Target, large ribosomal subunit protein uL24: MSKLHIKKGDIVFVNAGEDKGKTGRVLQVLVKDNRAIVEGINVVSKHTKPNAKNPQGGIEKKEAPIHLSNLNVVDPKSGKATRIGRKLNEKGALVRYSKKSGEEIK

Starting binder, a nanobody: QVQLQESGGGLVQAGGSLRLSCAASGNISSILIMGWYRQAPGKEREFVAGIDRDRTYYADSVKGRFTISRDNAKNTVYLQMNSLKPEDTAVYYCAAILILSDGFYWGQGTQVTVSS

Predicted starting complex, target first:
Amino acid sequence: MSKLHIKKGDIVFVNAGEDKGKTGRVLQVLVKDNRAIVEGINVVSKHTKPNAKNPQGGIEKKEAPIHLSNLNVVDPKSGKATRIGRKLNEKGALVRYSKKSGEEIK
Amino acid sequence: QVQLQESGGGLVQAGGSLRLSCAASGNISSILIMGWYRQAPGKEREFVAGIDRDRTYYADSVKGRFTISRDNAKNTVYLQMNSLKPEDTAVYYCAAILILSDGFYWGQGTQVTVSS
């Protein structure tokens, strides 16, 4: 539940796997797969055959999707990783909040 | 998708009480939060009260007078409105927020008129 609302543009902390301890910006959320592409995270080498964009082909580095369970949103005010929830603010608008601090995350 | 059906509006004297109901149907297992918003003529829609699994929420203008509650067996949320004032006169809208949605689903609204 809390990981389903990680959004493009969030700064996230990798909490497991080979990239544990790293942070990065979410470039894309793959909702159907429960995965995200995170800048600088889970970078793999891919052999690319010749094509219109790369006529010679070769080896390219590319971020592969990482499962959302391996990520936590970094609270931009505190700089700490947290799980997120959703609640109503005082004006009745839907907001994300840090489950650790209770404070709103934009 | 969910459908929301409000009922219980009407005309009441100042100081009186009304109870609004909002019955939800459709994809109700996906509902995260339900609430009540109101809109008086010439004004913007404003928050009144909300309820999720763990919390209730109230606008300052209604705290102590209005109570939101839920009957999970009937998929219905209630707004008990006590000590009504003429300034409570508005169309009251039920709203739902679904787990995967960033938006609100709205009912058709029910008129509450509080005479002085």
């Amino acid at each position: 539940m809390s990981k389903l609302h990680i959004k493009k543009g969030d700064i996230v902390f990798v909490n497991a796997g080979e990239d544990k301890g790293k942070t990065g910006r979410v470039l894309q959320v793959l909702v159907k797969d429960n995965r995200a592409i995170v800048e600088g995270i889970n970078v793999v080498s891919k052999h690319t055959k010749p094509n219109a964009k790369n006529p010679q082909g070769g080896i390219e580095k590319k971020e592969a999707p990482i499962h959302l369970s391996n990520l936590n949103v970094v609270d931009p005010k505190s700089g700490k990783a947290t799980r997120i929830g959703r609640k109503l603010n005082e004006k009745g608008a839907l907001v994300r909040y840090s489950k650790k601090s209770g404070e709103e995350i934009k | 998708q969910v459908q929301l059906q409000e009922s219980g509006g009407g005309l009441v004297q100042a100081g009186g009480s009304l109870r609004l109901s909002c019955a939800a149907s459709g994809n109700i297992s996906s509902i995260l939060i339900m609430g009540w918003y109101r809109q008086a003529p010439g004004k913007e829609r404003e928050f009144v009260a909300g309820i999720d699994r763990d919390r209730t929420y109230y606008a300052d203008s209604v705290k102590g007078r209005f109570t939101i509650s839920r009957d999970n067996a009937k998929n219905t949320v209630y707004l008990q409105m006590n000590s009504l004032k003429p300034e409570d006169t508005a169309v009251y809208y039920c709203a739902a927020i679904l787990i995967l949605s960033d938006g609100f689903y709205w009912g058709q609204g029910t008129q509450v008129t509080v005479s002085s």

The site centers on target strand residues Arg86, Lys87, Leu88, Gly92, Leu94 and Tyr97, along with loop residue Lys91 and the N-terminal Met1, Leu4 and His5. The nanobody meets it with all three CDR loops and with framework residues Tyr37 and Phe47. Numbering runs sequentially along each chain, without an antibody scheme.

Every structure and binding outcome here is computed, not measured. Each variant carries substitutions in the binder and is compared with the template, the best design so far.

## Variant 1: I33L/L100V

Is I33L/L100V predicted to hold the target more firmly than the starting template does?

Prediction: No, less firmly. In the template, CDR1 Ile33 lies against target Lys87 and Leu88, and CDR3 Leu100 against target Leu4. Both replacements are hydrophobic but differently shaped, which may spoil the fit. No reliable pose emerges to tell their effects apart.

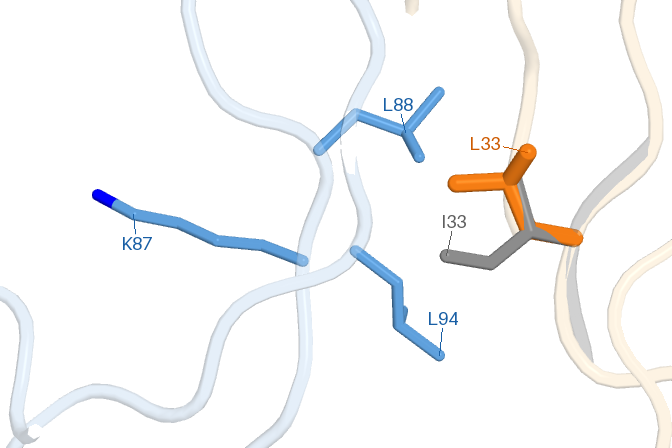
I33L overlaid on the template pose near target Lys87, Leu88 and Leu94, with the old side chain gray, the new one orange and target residues blue. Throughout, dashed lines are the polar contacts of just the one model drawn; the text follows the consensus of the predictions, so the two can differ.

## Variant 2: I99L/L100R

Might I99L/L100R be expected to bind more poorly?

Prediction: Yes, more poorly. The template's CDR3 Ile99 touches target Met1 and hydrogen-bonds through its backbone to His5 and Arg86, while Leu100 covers target Leu4. Losing isoleucine's branch near the backbone could reshape the loop, but the variant's placement is too uncertain to say.

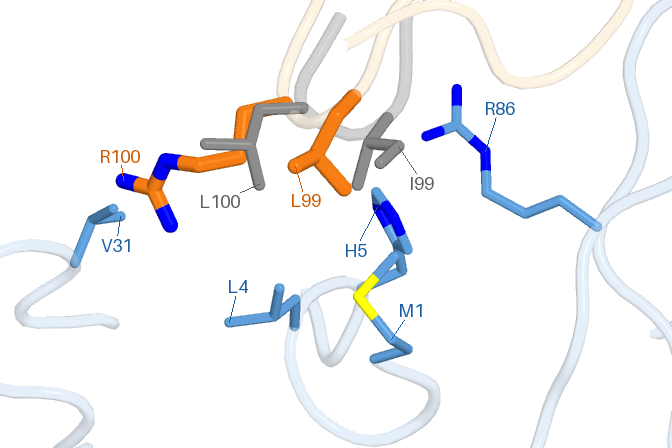
I99L/L100R overlaid on the template pose near target Met1, Leu4, His5 and Arg86.

## Variant 3: L100R/G103R

With L100R/G103R, would you expect a stronger or weaker binder?

Prediction: Stronger. Arg100 keeps leucine's contact with target Leu4, plausibly through its long hydrocarbon stem. Position 103, also in CDR3, has no lasting contact before or after, but neighboring Phe104 now meets target Leu94. The loop may settle differently, though neither substitution can be credited alone. This becomes the template.

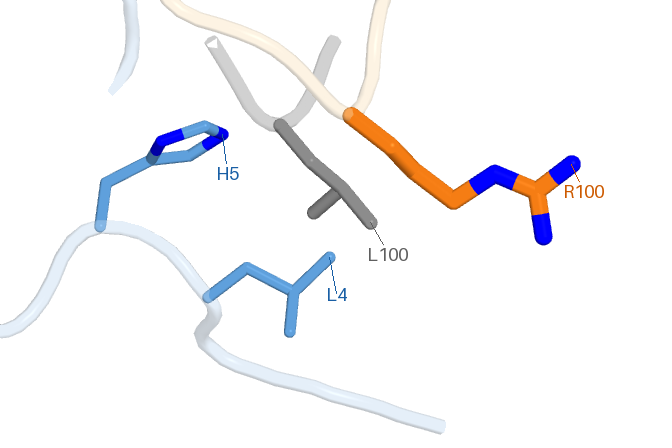
L100R beside target Leu4 and His5.

## Variant 4: Y57F/F104D

Does Y57F/F104D grip the target more firmly in the model?

Prediction: No, far less firmly. CDR2 Tyr57, which rests on target Lys87 and Leu88, loses only its hydroxyl. Position 104 trades a ring against target Leu94 for a charge. That looks the harsher change, but without a dependable pose this remains an inference.

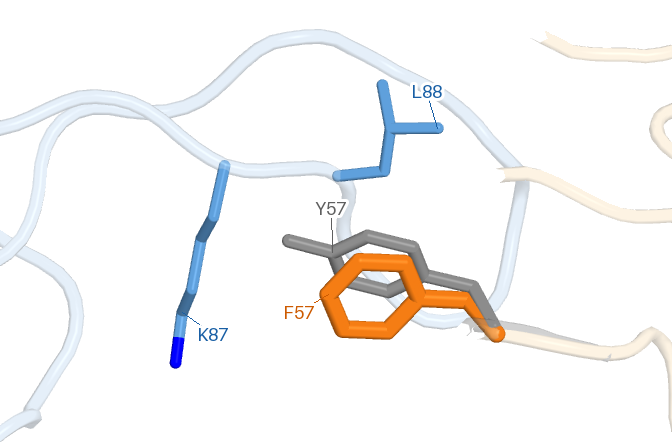
Y57F overlaid on the template pose beside target Lys87 and Leu88.

## Variant 5: R100V/S101W

Should we expect poorer binding from R100V/S101W?

Prediction: Yes, poorer binding. Val100 loses arginine's contact with target Leu4, and Trp101 loses serine's backbone hydrogen bond to target Arg86. Binder Leu98 also releases Arg86, and Phe104 leaves target Leu94. A short side chain beside a bulky one may displace much of CDR3.

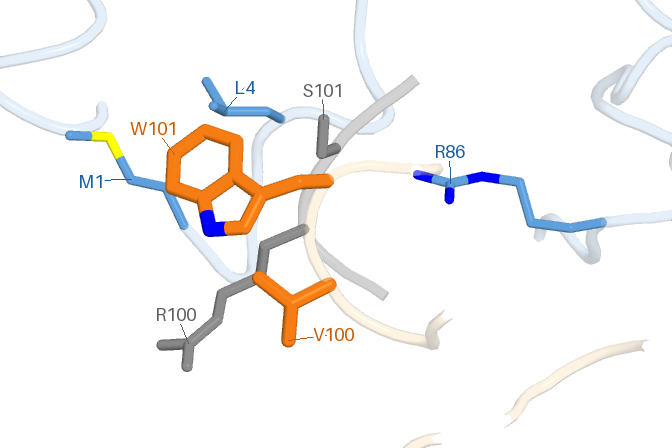
R100V/S101W near target Met1, Leu4 and Arg86.

## Variant 6: Y57Q

Would you predict a stronger or weaker binder from Y57Q?

Prediction: Neither; it is comparable. Gln57 gives up tyrosine's packing on target Lys87 and Leu88 but hydrogen-bonds to the backbone of Asn89, while binder Phe104 picks up Leu88. These gains may offset the loss. The template keeps Tyr57.

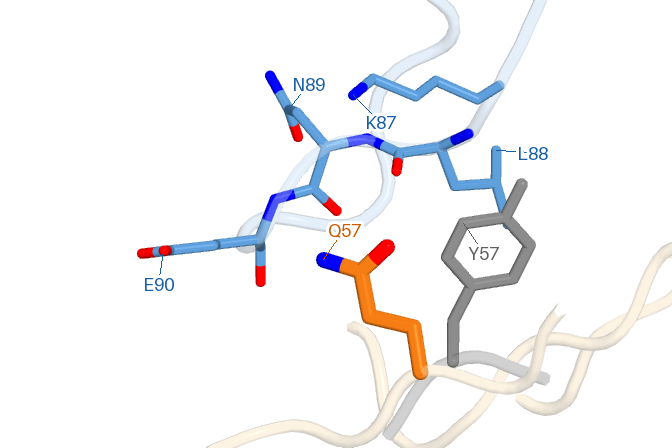
Y57Q beside target Lys87, Leu88, Asn89 and Glu90.

## Variant 7: I99D/F104W

Is I99D/F104W predicted to hold the target more firmly?

Prediction: Yes, more firmly. Asp99 retains the backbone hydrogen bond to target Arg86 and drops the one to His5. The larger ring at 104 moves from target Leu94 to Leu88. An acid near arginine and a broad ring on leucine are both plausible benefits, although Asp99 forms no salt bridge here. The pair joins the template.

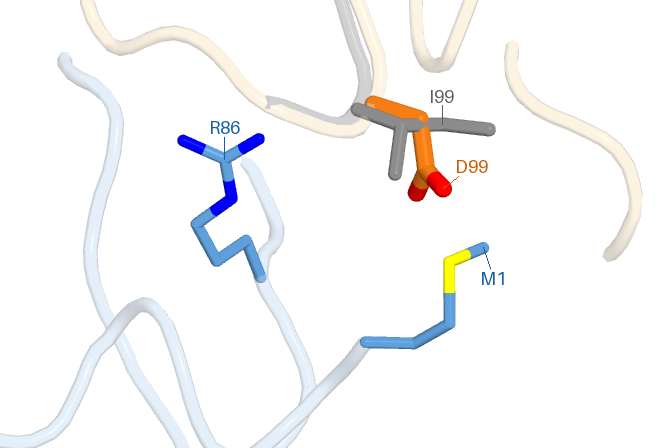
I99D near target Met1 and Arg86.

## Variant 8: R103P/W104R

Might R103P/W104R be expected to bind more poorly?

Prediction: Yes, much more poorly. Arg104 hydrogen-bonds to the backbone of target Gly92 instead of covering Leu88, and binder Arg55 gains packing on target Tyr97. Position 103 still makes no stable contact, but binder residues 98, 99 and 101 all lose their backbone bonds to target Arg86. Proline's rigidity or the lost ring could be disrupting CDR3.

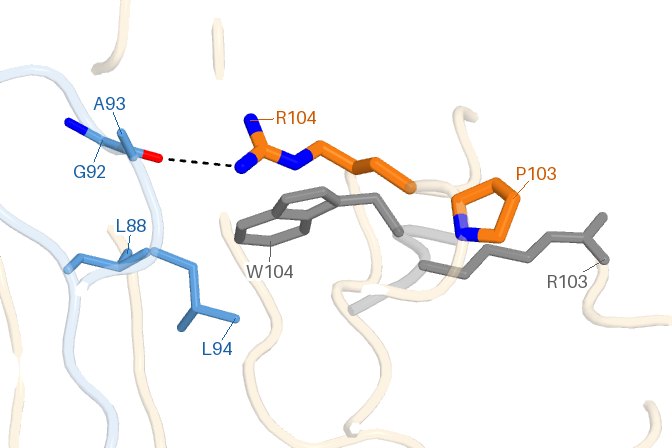
R103P/W104R near target Leu88, Gly92 and Leu94.

## Variant 9: R100K/S101T

With R100K/S101T, would you expect a stronger or weaker binder?

Prediction: Neither; about the same. Lysine, like arginine, offers a long stem to target Leu4, and threonine preserves serine's backbone bond to target Arg86. These conservative substitutions keep the same contacts and are not carried forward.

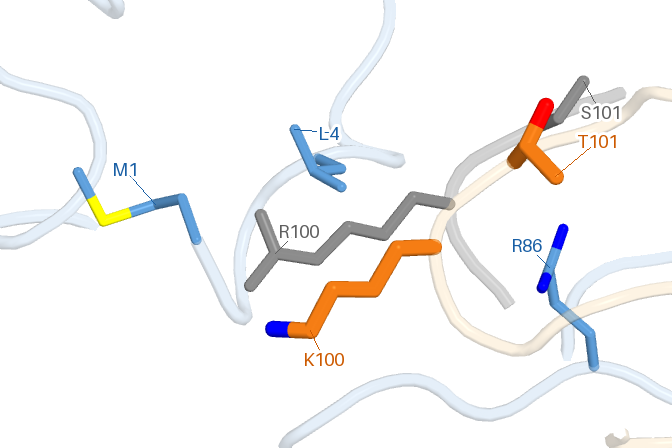
R100K/S101T near target Met1, Leu4 and Arg86.

## Variant 10: G50Y

Does G50Y grip the target more firmly in the model?

Prediction: No, far less firmly. Gly50 in CDR2 only grazes target Leu88, and the tyrosine variant cannot be placed reliably. Glycine probably leaves room for Leu88 that a large ring would take away.

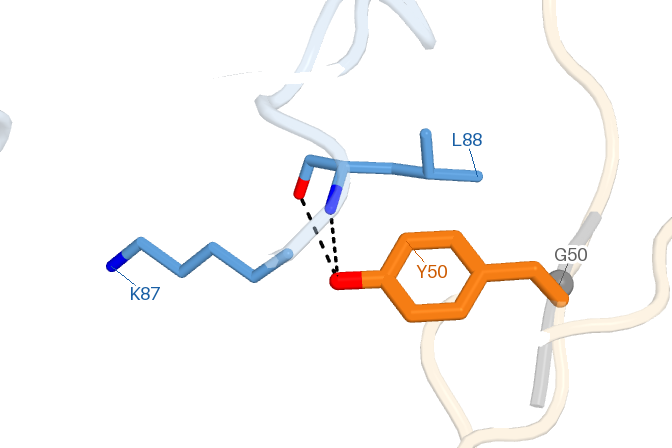
G50Y near target Lys87 and Leu88.

## Variant 11: R100H

Should we expect poorer binding from R100H?

Prediction: No, binding should be similar. Histidine keeps arginine's contact with target Leu4 and adds Met1. This suggests that position 100 needs packing surface more than a full positive charge. Arg100 stays.

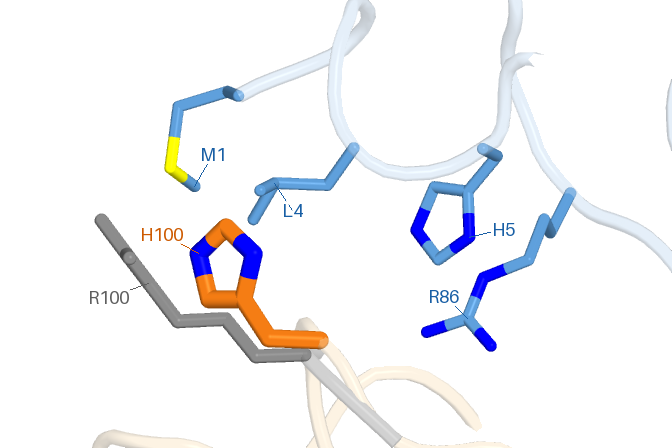
R100H near target Met1, Leu4, His5 and Arg86.

## Variant 12: L98E

Would you predict a stronger or weaker binder from L98E?

Prediction: Stronger. Glu98 in CDR3 loses leucine's backbone bond to target Arg86 and makes no persistent contact itself. Binder Ser101 also releases Arg86, and Trp104 leaves target Leu88. In exchange, Asp99 gains a salt bridge to Arg86, and Asp102 settles against target Leu94. The benefit seems indirect, perhaps a loop rearrangement that presents its acids better. Glu98 enters the template.

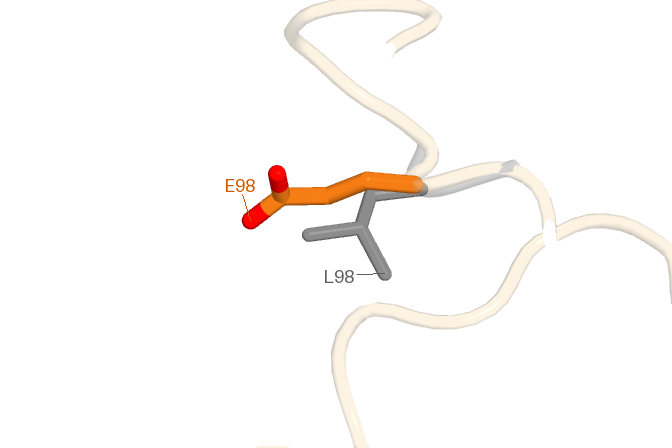
L98E, with no target residue close enough to be drawn.

## Variant 13: R100Q/D102Y

Is R100Q/D102Y predicted to hold the target more firmly?

Prediction: No, less firmly. Gln100 lets go of target Met1 and Leu4. Tyr102 touches target Arg86 and Leu94 but lacks aspartate's salt bridge to Arg86 and hydrogen bond to His5. Binder Asp99 and Leu32 lose their salt bridge and packing with Arg86, respectively. Extra packing, including binder Arg55 on target Tyr97, apparently cannot compensate.

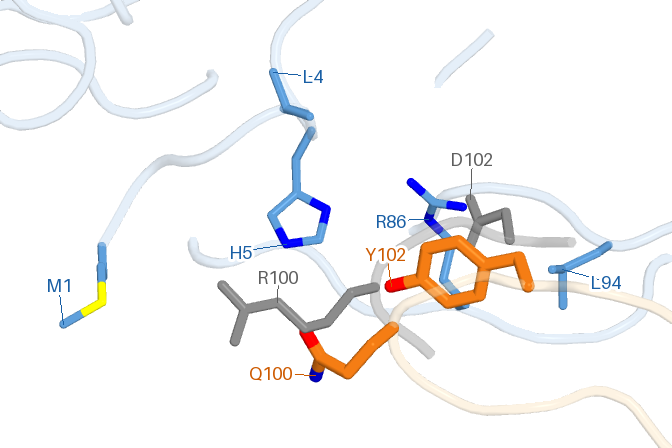
R100Q/D102Y near target Met1, Leu4, His5, Arg86 and Leu94.

## Variant 14: R55W

Might R55W be expected to bind more poorly?

Prediction: No, it should bind similarly. CDR2 Arg55 hydrogen-bonds to target Tyr97, whereas tryptophan lies against it. Tyrosine offers both a hydroxyl and a ring, so either partner seems to serve. The template is unchanged.

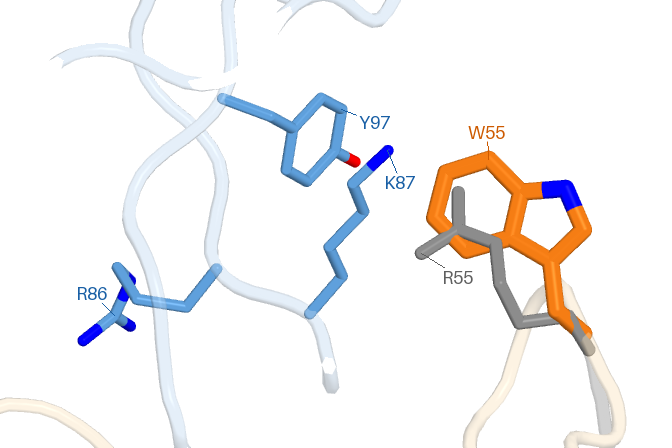
R55W near target Arg86, Lys87 and Tyr97.

## Variant 15: G50R/Y57N

With G50R/Y57N, would you expect a stronger or weaker binder?

Prediction: Much weaker. Arginine adds bulk where Gly50 skims target Leu88, and asparagine removes the ring that covers Lys87 and Leu88. No trustworthy pose results. Given the earlier G50Y and Y57Q variants, crowding at position 50 is the likelier cause.

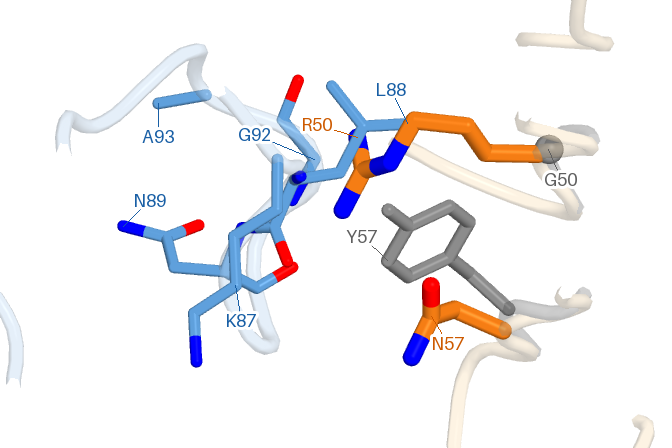
G50R/Y57N overlaid on the template pose near target Lys87, Leu88, Asn89 and Gly92.

## Variant 16: R100A/W104Y

Does R100A/W104Y grip the target more firmly in the model?

Prediction: No, less firmly. Arg100 covers target Met1 and Leu4, but alanine only brushes Leu4 and His5. Either ring at 104 scarcely reaches target Gly92 and Leu94. Binder Asp99 gains a backbone bond to His5, while Tyr37 loses packing on Gly92. The shortened side chain at 100 is a plausible contributor.

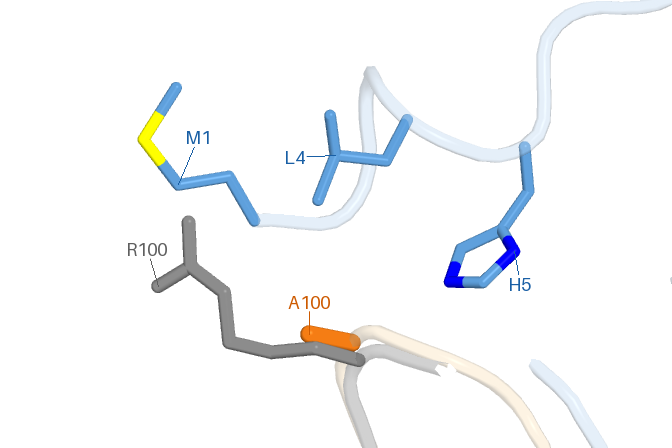
R100A near target Met1, Leu4 and His5.

## Variant 17: Y57I/I97M

Should we expect poorer binding from Y57I/I97M?

Prediction: Yes, far poorer. Ile57 keeps target Leu88 but trades Lys87 for Glu90, and CDR3 Met97 touches target Leu94 as isoleucine did. Binder Asp52, Arg53 and Arg55 gain hydrogen bonds to the target backbone. However, Arg55 leaves target Tyr97, Asp99 loses its Arg86 salt bridge, and Asp102 leaves Leu94. The binder appears to shift into a less favorable position.

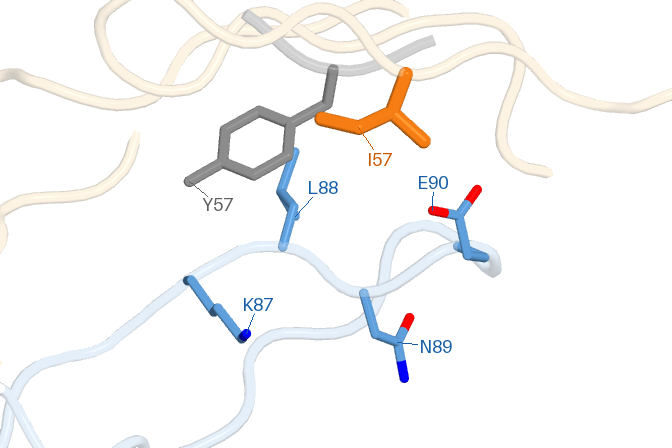
Y57I beside target Lys87, Leu88, Asn89 and Glu90.

## Variant 18: I97L/D102N

Would you predict a stronger or weaker binder from I97L/D102N?

Prediction: Much weaker. Leucine reshapes the side chain that meets target Leu94, and asparagine removes the charge that pairs with target Arg86. Losing that salt bridge is a reasonable explanation, but the pose is uncertain and neither substitution is tested alone.

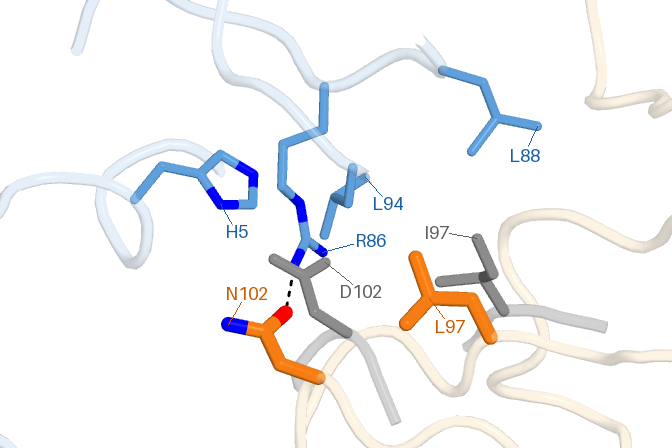
I97L/D102N near target His5, Arg86, Leu88 and Leu94.

## Variant 19: I33D/R55N

Is I33D/R55N predicted to hold the target more firmly?

Prediction: No, far less firmly. Aspartate puts a charge where Ile33 lies against target Lys87 and Leu88, and asparagine may be too short to reach target Tyr97 as Arg55 does. With no convincing pose, both explanations are tentative.

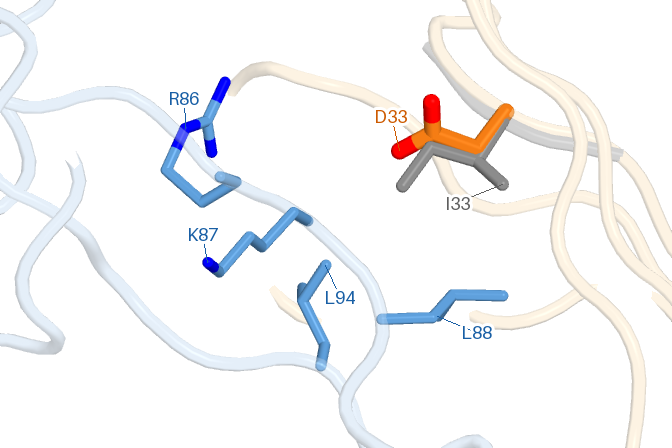
I33D overlaid on the template pose near target Arg86, Lys87, Leu88 and Leu94.

## The final design

The best design is variant 12, carrying L98E/I99D/L100R/G103R/F104W, all in CDR3. It is predicted to bind far better than the starting nanobody, with moderate confidence in the modelled interface.

Final sequence: QVQLQESGGGLVQAGGSLRLSCAASGNISSILIMGWYRQAPGKEREFVAGIDRDRTYYADSVKGRFTISRDNAKNTVYLQMNSLKPEDTAVYYCAAIEDRSDRWYWGQGTQVTVSS

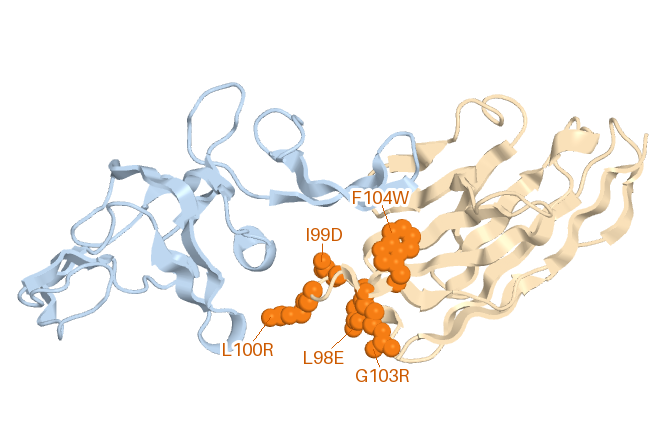
The final complex, with the target pale blue, the binder pale orange and the side chains that differ from the start as orange spheres.

## What this target wants

The predictions favor acids around target Arg86. Binder Asp99 and Asp102 form the salt bridges, apparently helped indirectly by Glu98, while Leu32 packs against the same arginine and Asp102 also bonds to target His5.

They also favor nonpolar cover for target Leu88 from binder Ile33, Phe47 and Tyr57, and for Leu94 from Ile97, with Tyr37 bonding to the backbone of target Gly92. Binder position 100 suits a side chain with enough surface to meet target Leu4, such as arginine, lysine or histidine. Position 55 accepts arginine or tryptophan, and 57 tolerates glutamine.

The clearest thing to avoid is bulk at binder Gly50. Paired substitutions also caution, less conclusively, against small residues at 100, a charge at 33 or 104, proline at 103, reshaping Ile33 or Ile97, and removing the acid at 102.